# Editing a nanobody against 2-iminobutanoate/2-iminopropanoate deaminase

Target deaminase: MFEVIDTGADPSDVPVSEAVRAGGLFWSVHVSEDPVTGEPVFGDIETQARRTLQNLEIAIRAAGGSLANVVQMQVFLTERADAPGMNRIYTEFFREPYPVRATVVVKELITPGLRIEVLAHAVLDSA

Starting nanobody: EVQLVESGGGLVQPGGSLRLSCVGSGRSISSYSMGWYRQAPGQEPEFLARIKTSGKIHYADSVKGRFTISRDLAKSTVYLQMDYLKPEDTAVYYCNARDPRWIDFAWGQGTQVTVSS

Modelled complex:
């Protein structure tokens, strides 16, 4: 049993929760989109990575946590050449100790023009 | 799969009005969140308006009060009424459909709007 996190987003038309928690555990998924309307935010990888990670931060704060609670990240890119730019932005949001991370290049994301998607897992119990 | 065709673009003077239409075929638009974007040369696409399957409507701040989105489900058509047009509204306008079940994002081919004296 899990609870859906209210991130302030408008009700979704898709069969996906942006963020959920179960006990002290947290799961979320984010792309480069407006955190309220869900409209894509296009641009280069730095623009999209920043929007995507800001959306993660909004979601985990809504769950009562912070980025320091994130223990695992899965990063999906559409272009290998985007990895350096993504990493530059990533280090604006994460500092040591870093969560574990898988970074992979996929053929495409569902929304054309989006270049990054992330899955995050966190442990919200700070005690 | 839904196919989208925009129409209604053209040349208009500042202060004028245009009504854009977007006809969906292949599937009923009633199952889609329908929206409008525009893109000027060398710029990123800009969100304008969306009407969700629930009927809830969102507008970008840049067009709120001047643009109105609506739909006619019987005609499988979504509209964008654009009033008080300005030169900065010049762009190619795109209709899009978002399929909530499969997270699909279809575009039309676009229609040119030019606002010039």
């Amino acid at each position: 049993m899990f609870e859906v996190i209210d991130t302030g987003a408008d009700p979704s038309d898709v069969p996906v929760s942006e963020a959920v928690r179960a006990g002290g555990l947290f799961w979320s998924v984010h792309v480069s989109e407006d955190p309220v309307t869900g409209e894509p935010v296009f641009g280069d990888i730095e623009t999209q990575a920043r929007r995507t990670l800001q959306n993660l931060e909004i979601a985990i704060r809504a769950a009562g946590g912070s980025l320091a609670n994130v223990v695992q990240m899965q990063v999906f890119l559409t272009e290998r050449a985007d990895a350096p730019g993504m990493n530059r932005i990533y280090t604006e949001f994460f500092r040591e100790p870093y969560p574990v991370r898988a970074t992979v290049v996929v053929k495409e994301l569902i929304t054309p023009g989006l270049r990054i998607e992330v899955l995050a897992h966190a442990v919200l119990d700070s005690a | 799969e839904v196919q989208l065709v925009e129409s209604g673009g053209g040349l208009v003077q500042p202060g004028g009005s245009l009504r854009l239409s977007c006809v969906g075929s292949g599937r009923s638009i009633s199952s889609y969140s329908m929206g409008w974007y525009r893109q000027a040369p060398g710029q990123e696409p800009e969100f304008l308006a969306r009407i969700k399957t629930s009927g809830k409507i969102h507008y970008a701040d840049s067009v709120k009060g001047r643009f109105t989105i609506s739909r006619d489900l019987a005609k499988s058509t979504v509209y964008l009424q654009m009033d008080y047009l300005k030169p900065e509204d010049t762009a190619v306008y795109y209709c899009n459909a978002r399929d909530p079940r499969w997270i699909d994002f279809a575009w039309g081919q676009g229609t040119q709007v030019t606002v010039s004296s």

The site is mostly loops, mixing acidic target residues (Asp10, Glu33, Glu39) with nonpolar ones (Val14, Pro40, Phe42, Ile110). The binder meets it with its framework and two loops, CDR2 and CDR3.

Numbering is sequential along each chain, and residues are the binder's unless labelled as the target's. All structures and outcomes here are computed predictions, untested in the laboratory.

## Step 1

Problem: What do Pro100→Ile, Asp104→Glu and Phe105→Arg do in CDR3?

Solution: Predicted binding is far worse. Originally, Pro100 rests against target Asp13, and Phe105 against target Pro40 and Thr111. A charge may suit that second patch poorly, but no reliable pose emerges to check.

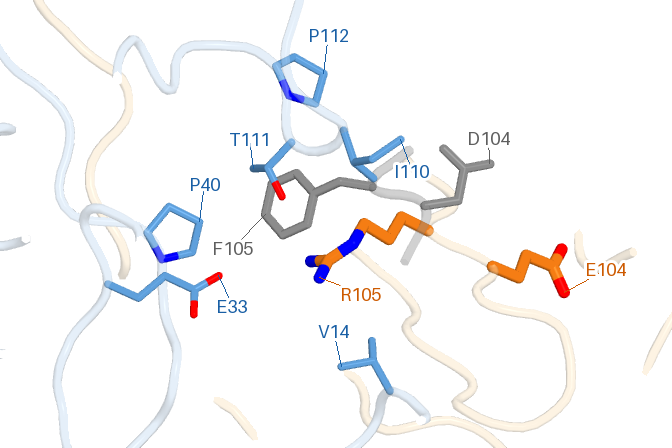
Phe105→Arg and Asp104→Glu near target Pro40 and Ile110, with old side chains gray, new ones orange and target residues blue. Only one of the repeated predictions is pictured each time, with dashes for its possible hydrogen bonds; the description keeps to bonds found in a majority of the models.

## Step 2

Problem: How does CDR3 take Pro100→Ser, Ile103→Val and Phe105→Tyr?

Solution: Predicted binding is about the same, so the start remains the working design. The shorter Val103 loses target Val14 and Ile110, while Tyr105 keeps an aromatic ring against target Thr111.

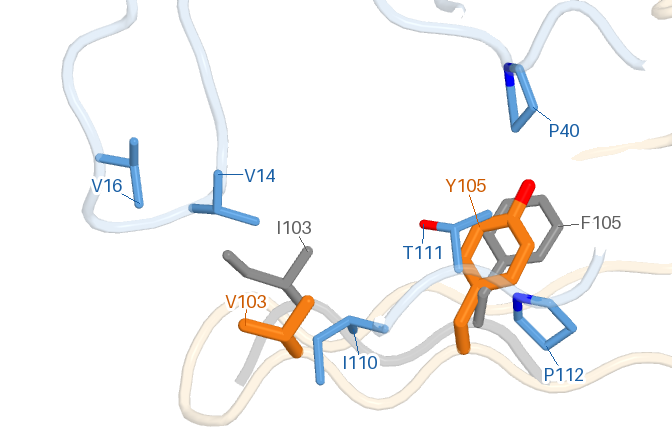
Phe105→Tyr and Ile103→Val near target Val14, Ile110 and Thr111.

## Step 3

Problem: What if Lys52→Tyr and Lys56→Asn in CDR2 accompany Pro100→Ser?

Solution: The variant is predicted to bind worse. It docks differently, with Tyr52 and Asn56 meeting target Glu39. Losing Lys56's salt bridge to target Asp10 may contribute.

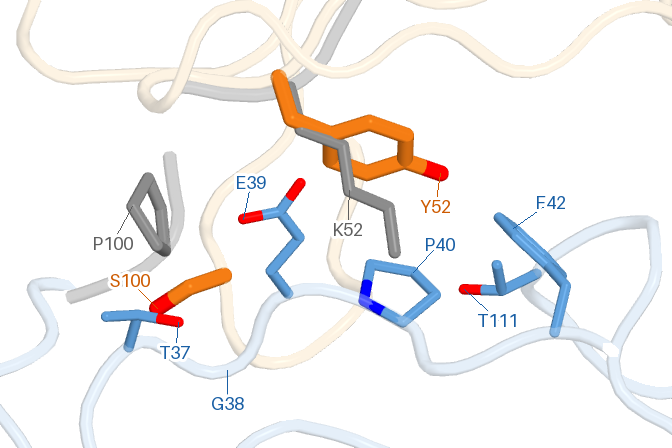
Lys52→Tyr and Pro100→Ser near target Gly38 and Glu39, with the old binder overlaid on the new pose.

## Step 4

Problem: What follows from Asp99→Lys, Arg101→Leu and Trp102→Phe in CDR3?

Solution: Predicted binding is far better, and this becomes the working design. Leu101 settles against target Pro15, a nonpolar pairing where arginine had no stable partner. Lys99 and Phe102 make no lasting contact. Lys52 gains a salt bridge to target Asp10, while Arg98 loses one to target Glu33. No edit can take sole credit.

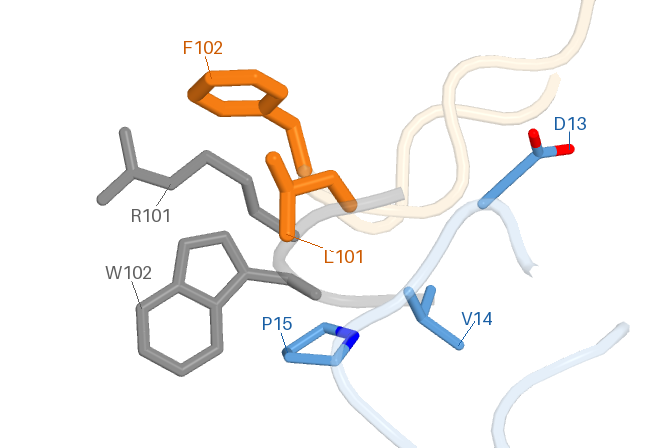
Arg101→Leu and Trp102→Phe near target Val14 and Pro15.

## Step 5

Problem: How do Lys56→Pro, Pro100→Leu and Phe105→Tyr fare?

Solution: The design is expected to bind far worse and cannot be placed reliably. Proline removes the charge paired with target Asp10 and may distort CDR2, though the cause is not isolated.

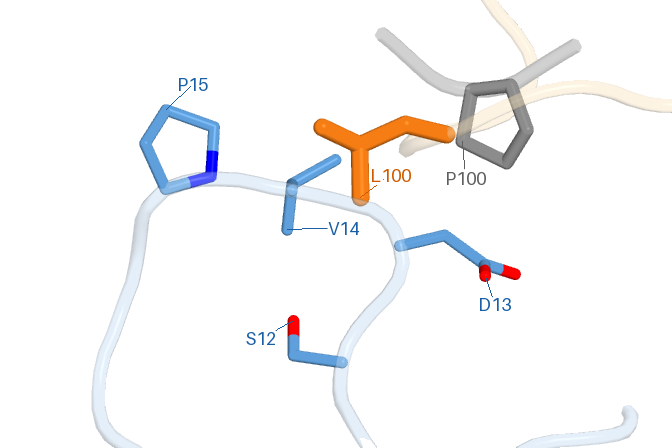
Pro100→Leu near target Asp13, with the variant overlaid on the earlier pose.

## Step 6

Problem: What about His58→Tyr in CDR2, with Pro100→Ser and Leu101→Arg?

Solution: Modelled binding is much worse. In a shifted pose, Tyr58 retains a hydrogen bond to target Asp10, and Arg101 trades target Pro15 for a salt bridge to target Glu33. That bridge may not repay the cost of pulling charges out of water.

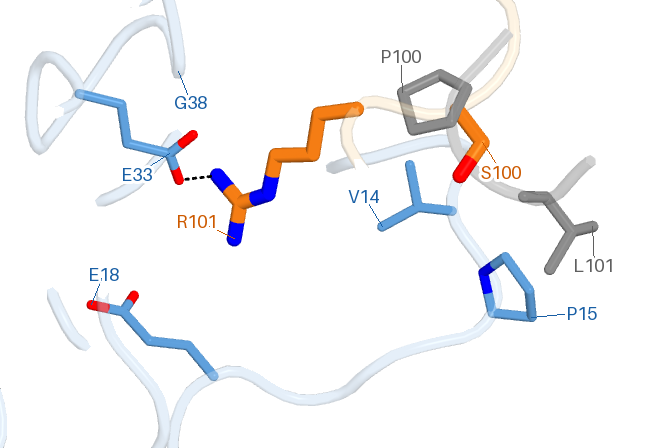
Leu101→Arg and Pro100→Ser near target Val14 and Glu33, with the old binder overlaid on the new pose.

## Step 7

Problem: Where do Lys52→Tyr, His58→Asn and Leu101→Tyr lead?

Solution: The variant is predicted to bind far worse. Tyr101 still meets target Pro15, but the pose moves and positions 52 and 58 both lose their bonds to target Asp10, a plausible cause.

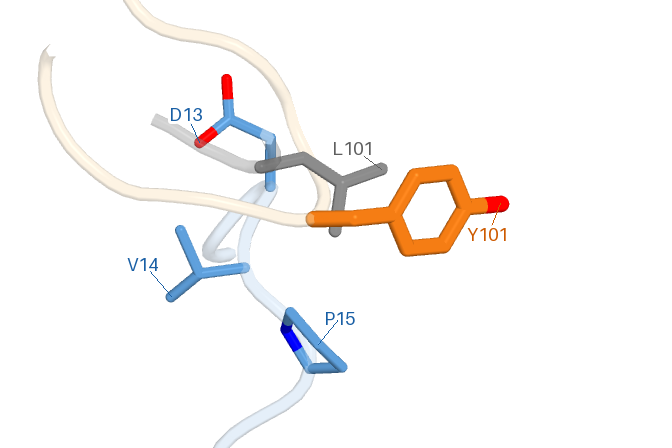
Leu101→Tyr near target Val14 and Pro15.

## Step 8

Problem: What happens with Arg50→Tyr and His58→Asn in CDR2, plus Phe105→Val?

Solution: Computed binding is far worse, with no dependable pose. The edits remove Arg50's salt bridge to target Glu39 and the ring lying against target Pro112; either could matter.

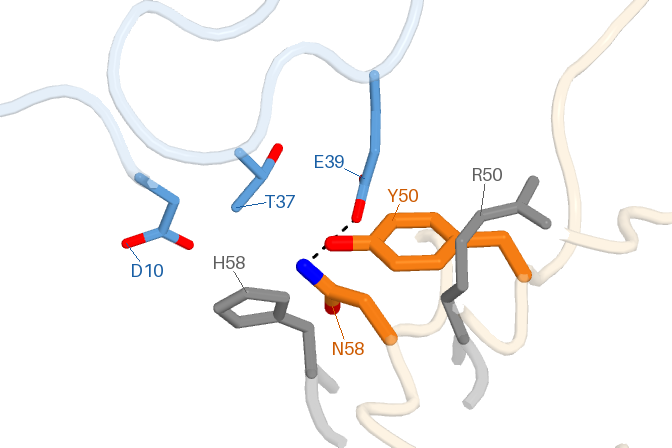
His58→Asn and Arg50→Tyr near target Asp10 and Glu39.

## Step 9

Problem: How does CDR3 respond to Arg98→Lys, Leu101→Ile and Ile103→Gln?

Solution: Much worse binding is predicted. Ile101 only grazes target Pro15, and polar Gln103 only brushes target Ile110. Both shape and nonpolar character may matter for this packing.

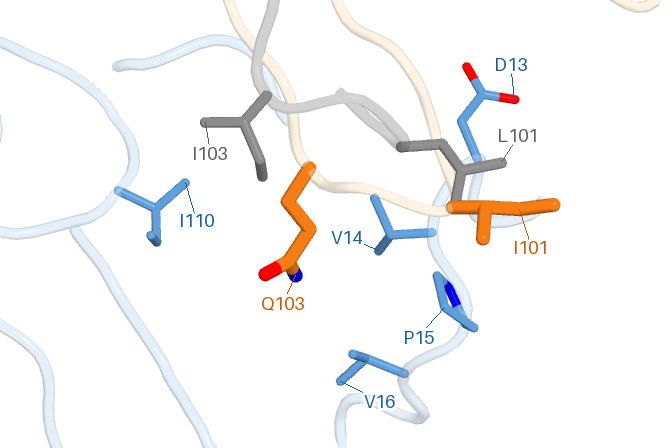
Leu101→Ile and Ile103→Gln near target Pro15 and Ile110.

## Step 10

Problem: What does Arg98→Phe do alone?

Solution: It makes predicted binding far worse, leaving no trustworthy pose. Arg98 only skims target Gly38, Pro40 and Thr111, so contacts do not explain the loss. Its charge may complement the acidic site.

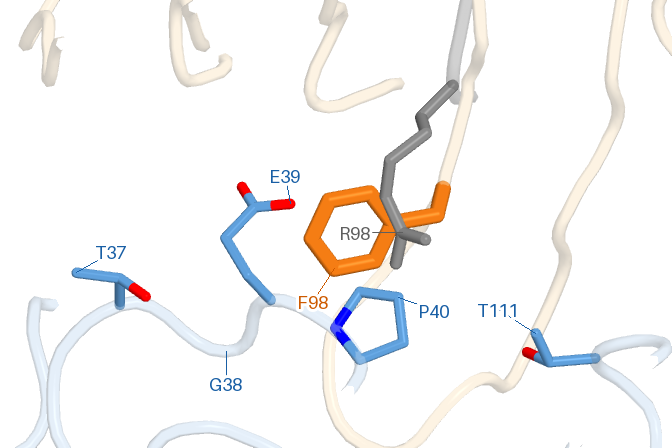
Arg98→Phe near target Gly38, Glu39 and Pro40.

## Step 11

Problem: And Phe105→Leu alone?

Solution: The design is predicted to bind much worse. Leucine still touches target Pro112, which suggests that a broad, flat ring provides packing that a smaller nonpolar group cannot.

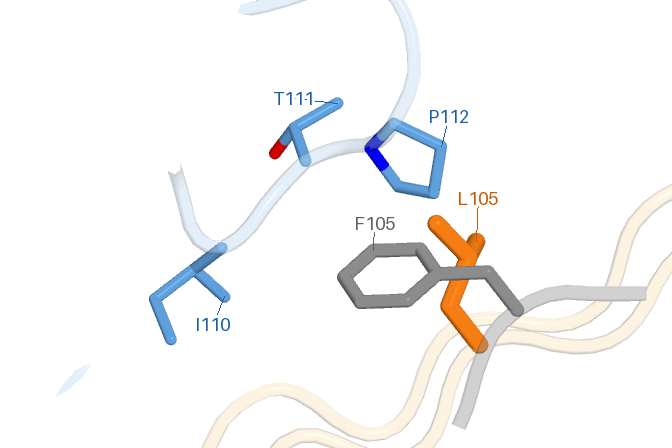
Phe105→Leu near target Thr111 and Pro112.

## Step 12

Problem: What comes of His58→Tyr, Pro100→Ser and Asp104→Pro?

Solution: Expected binding is worse. The pose shifts, Tyr58 bonds to the backbone of target Val36 instead of target Asp10, and Pro104 meets target Ile110. Framework contacts lost at target Phe42 and Gly43 may outweigh the gains.

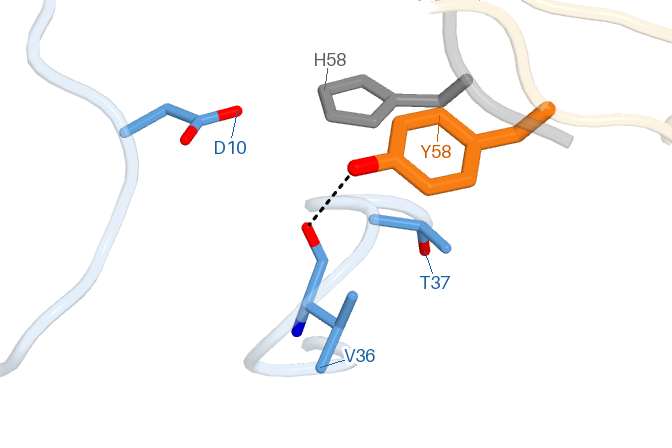
His58→Tyr near target Asp10, Val36 and Thr37.

## Step 13

Problem: What does Pro100→Ser do by itself?

Solution: The variant is predicted to bind better and becomes the working design. Position 100 moves from target Asp13 to target Val14. In the shifted pose, Arg98 bonds to the target's Thr37 and Gly38 backbone and pairs with target Glu39, although Lys56 and His58 lose their bonds to target Asp10. Removing proline's constraint may let the loop settle.

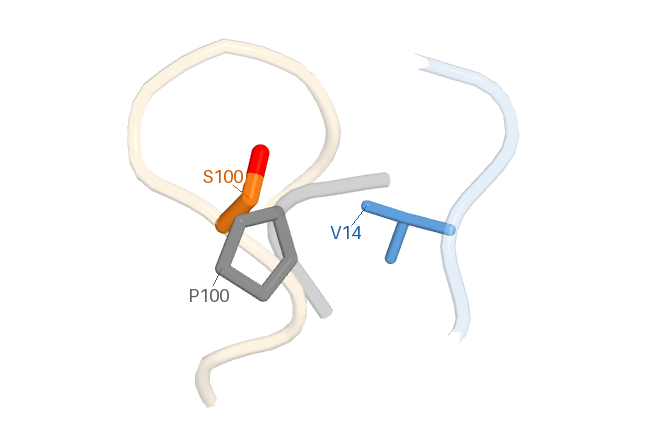
Pro100→Ser near target Val14, with the old binder overlaid on the new pose.

## Step 14

Problem: What is the effect of Lys56→Gly?

Solution: Predicted binding is essentially unchanged, and the edit is not kept. Neither residue holds a stable contact, so this side chain appears dispensable in the current pose.

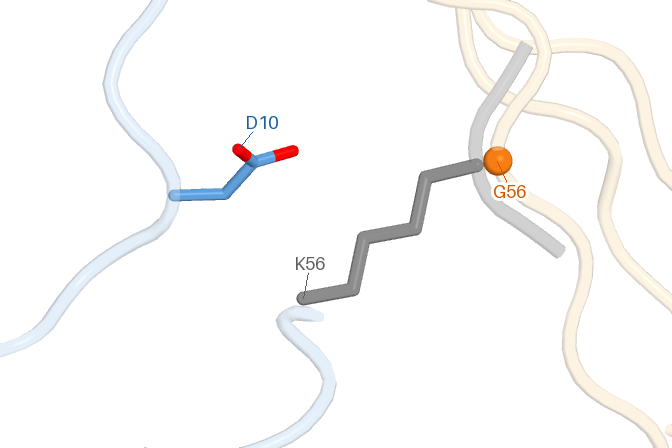
Lys56→Gly near target Asp10.

## Step 15

Problem: How do Arg98→His, Ser100→Val and Leu101→Thr fare?

Solution: Modelled binding is far worse, with no reliable placement. In the working design, Leu101 nestles among target Val31, Glu33, Pro40 and Thr111. Threonine probably underfills that space, and histidine is unlikely to replace Arg98's salt bridge.

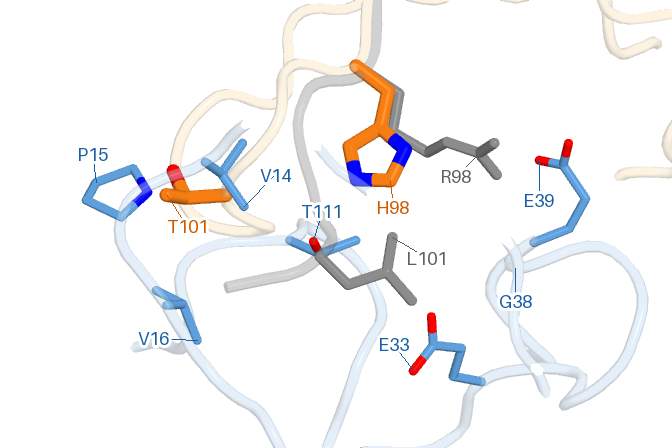
Leu101→Thr and Arg98→His near target Glu33 and Glu39, with the variant overlaid on the earlier pose.

## Step 16

Problem: What about Arg50→Ala, Arg98→Thr and Ser100→Trp?

Solution: This design is expected to bind far worse. Trp100 reaches target Ala9, Glu18 and Glu33 as the pose moves, but both salt bridges to target Glu39 vanish and Leu101 loses some packing, probably the greater cost.

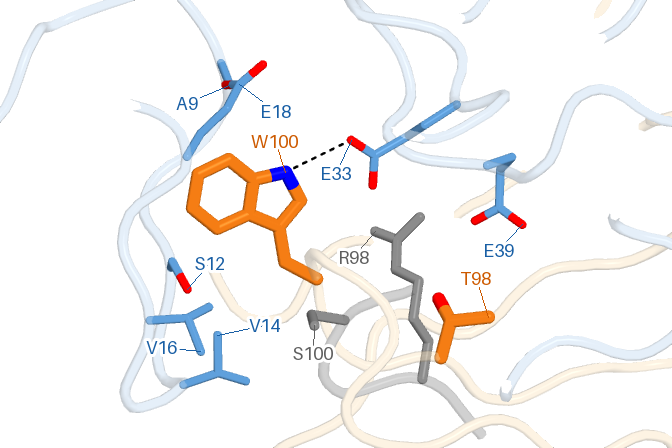
Ser100→Trp and Arg98→Thr near target Val14, Glu33 and Glu39.

## Step 17

Problem: What follows from Phe105→Pro?

Solution: Far worse binding is predicted, and the pose is uncertain. Proline removes the aromatic ring covering target Pro40 and Thr111, and may also strain the loop.

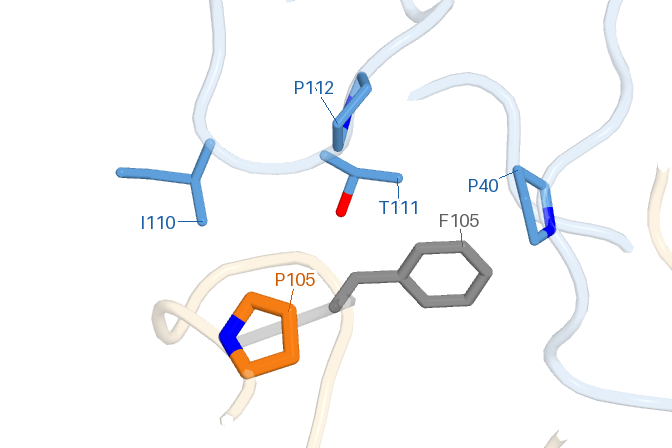
Phe105→Pro near target Pro40 and Thr111.

## Step 18

Problem: What do Lys56→Gly, Ile103→Val and Asp104→Phe do together?

Solution: Predicted binding is better, and all three edits are kept. Val103 exchanges target Pro15 for target Val14 while retaining target Val16. Gly56 has no stable partner, and Phe104 merely grazes target Ile110. Arg98 adds a salt bridge to target Asp10. Removing a negative charge may help at this acidic site, but the cause is not isolated.

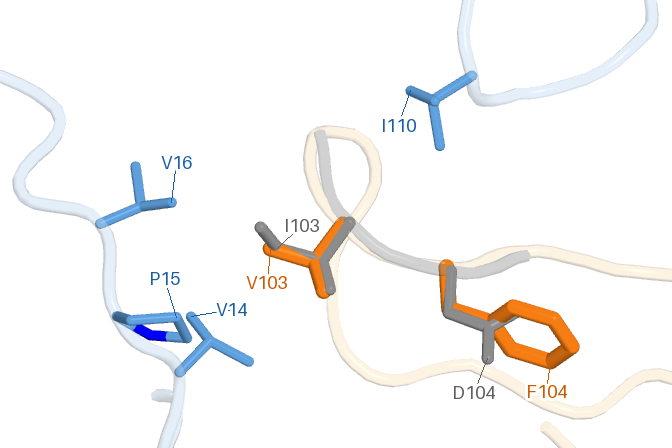
Ile103→Val and Asp104→Phe near target Val14, Val16 and Ile110.

## What this target wants

The best design carries Lys56→Gly, Asp99→Lys, Pro100→Ser, Arg101→Leu, Trp102→Phe, Ile103→Val and Asp104→Phe. It is predicted to bind far better than the start, with a confidently modelled interface.

Final nanobody: EVQLVESGGGLVQPGGSLRLSCVGSGRSISSYSMGWYRQAPGQEPEFLARIKTSGGIHYADSVKGRFTISRDLAKSTVYLQMDYLKPEDTAVYYCNARKSLFVFFAWGQGTQVTVSS

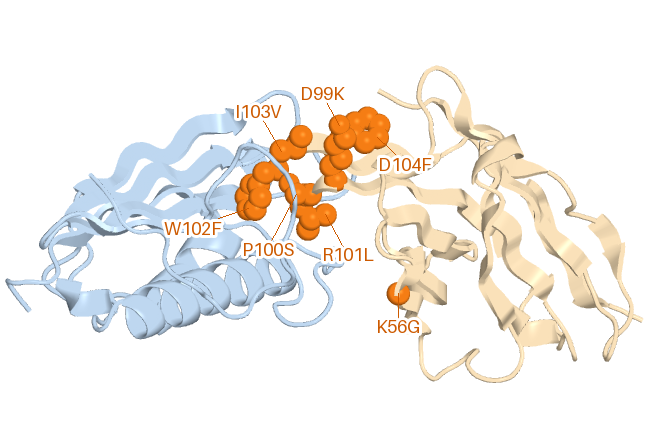
The final complex, with the target pale blue, the binder pale orange and changed side chains as orange spheres.

The predictions favor positive charges facing the target's Asp10 and Glu39, supplied by Arg50, Lys52 and Arg98. They also favor nonpolar packing from CDR3: Leu101 against target Val31 and Pro40, Phe102 against target Val29 and His30, and Val103 against target Val14 and Val16, though these residues arrive only in groups of edits. Single edits support serine over proline at 100, and aromatic Phe105 against target Pro40 and Thr111. In the framework, Tyr37 and Phe47 meet target Glu39, while Glu44, Pro45 and Trp107 cover target Phe42.

The predictions argue against replacing Arg98 or removing the aromatic ring at 105. Combinations that replace Arg50, Lys52, His58 or Leu101 also fare poorly, even when they create new contacts.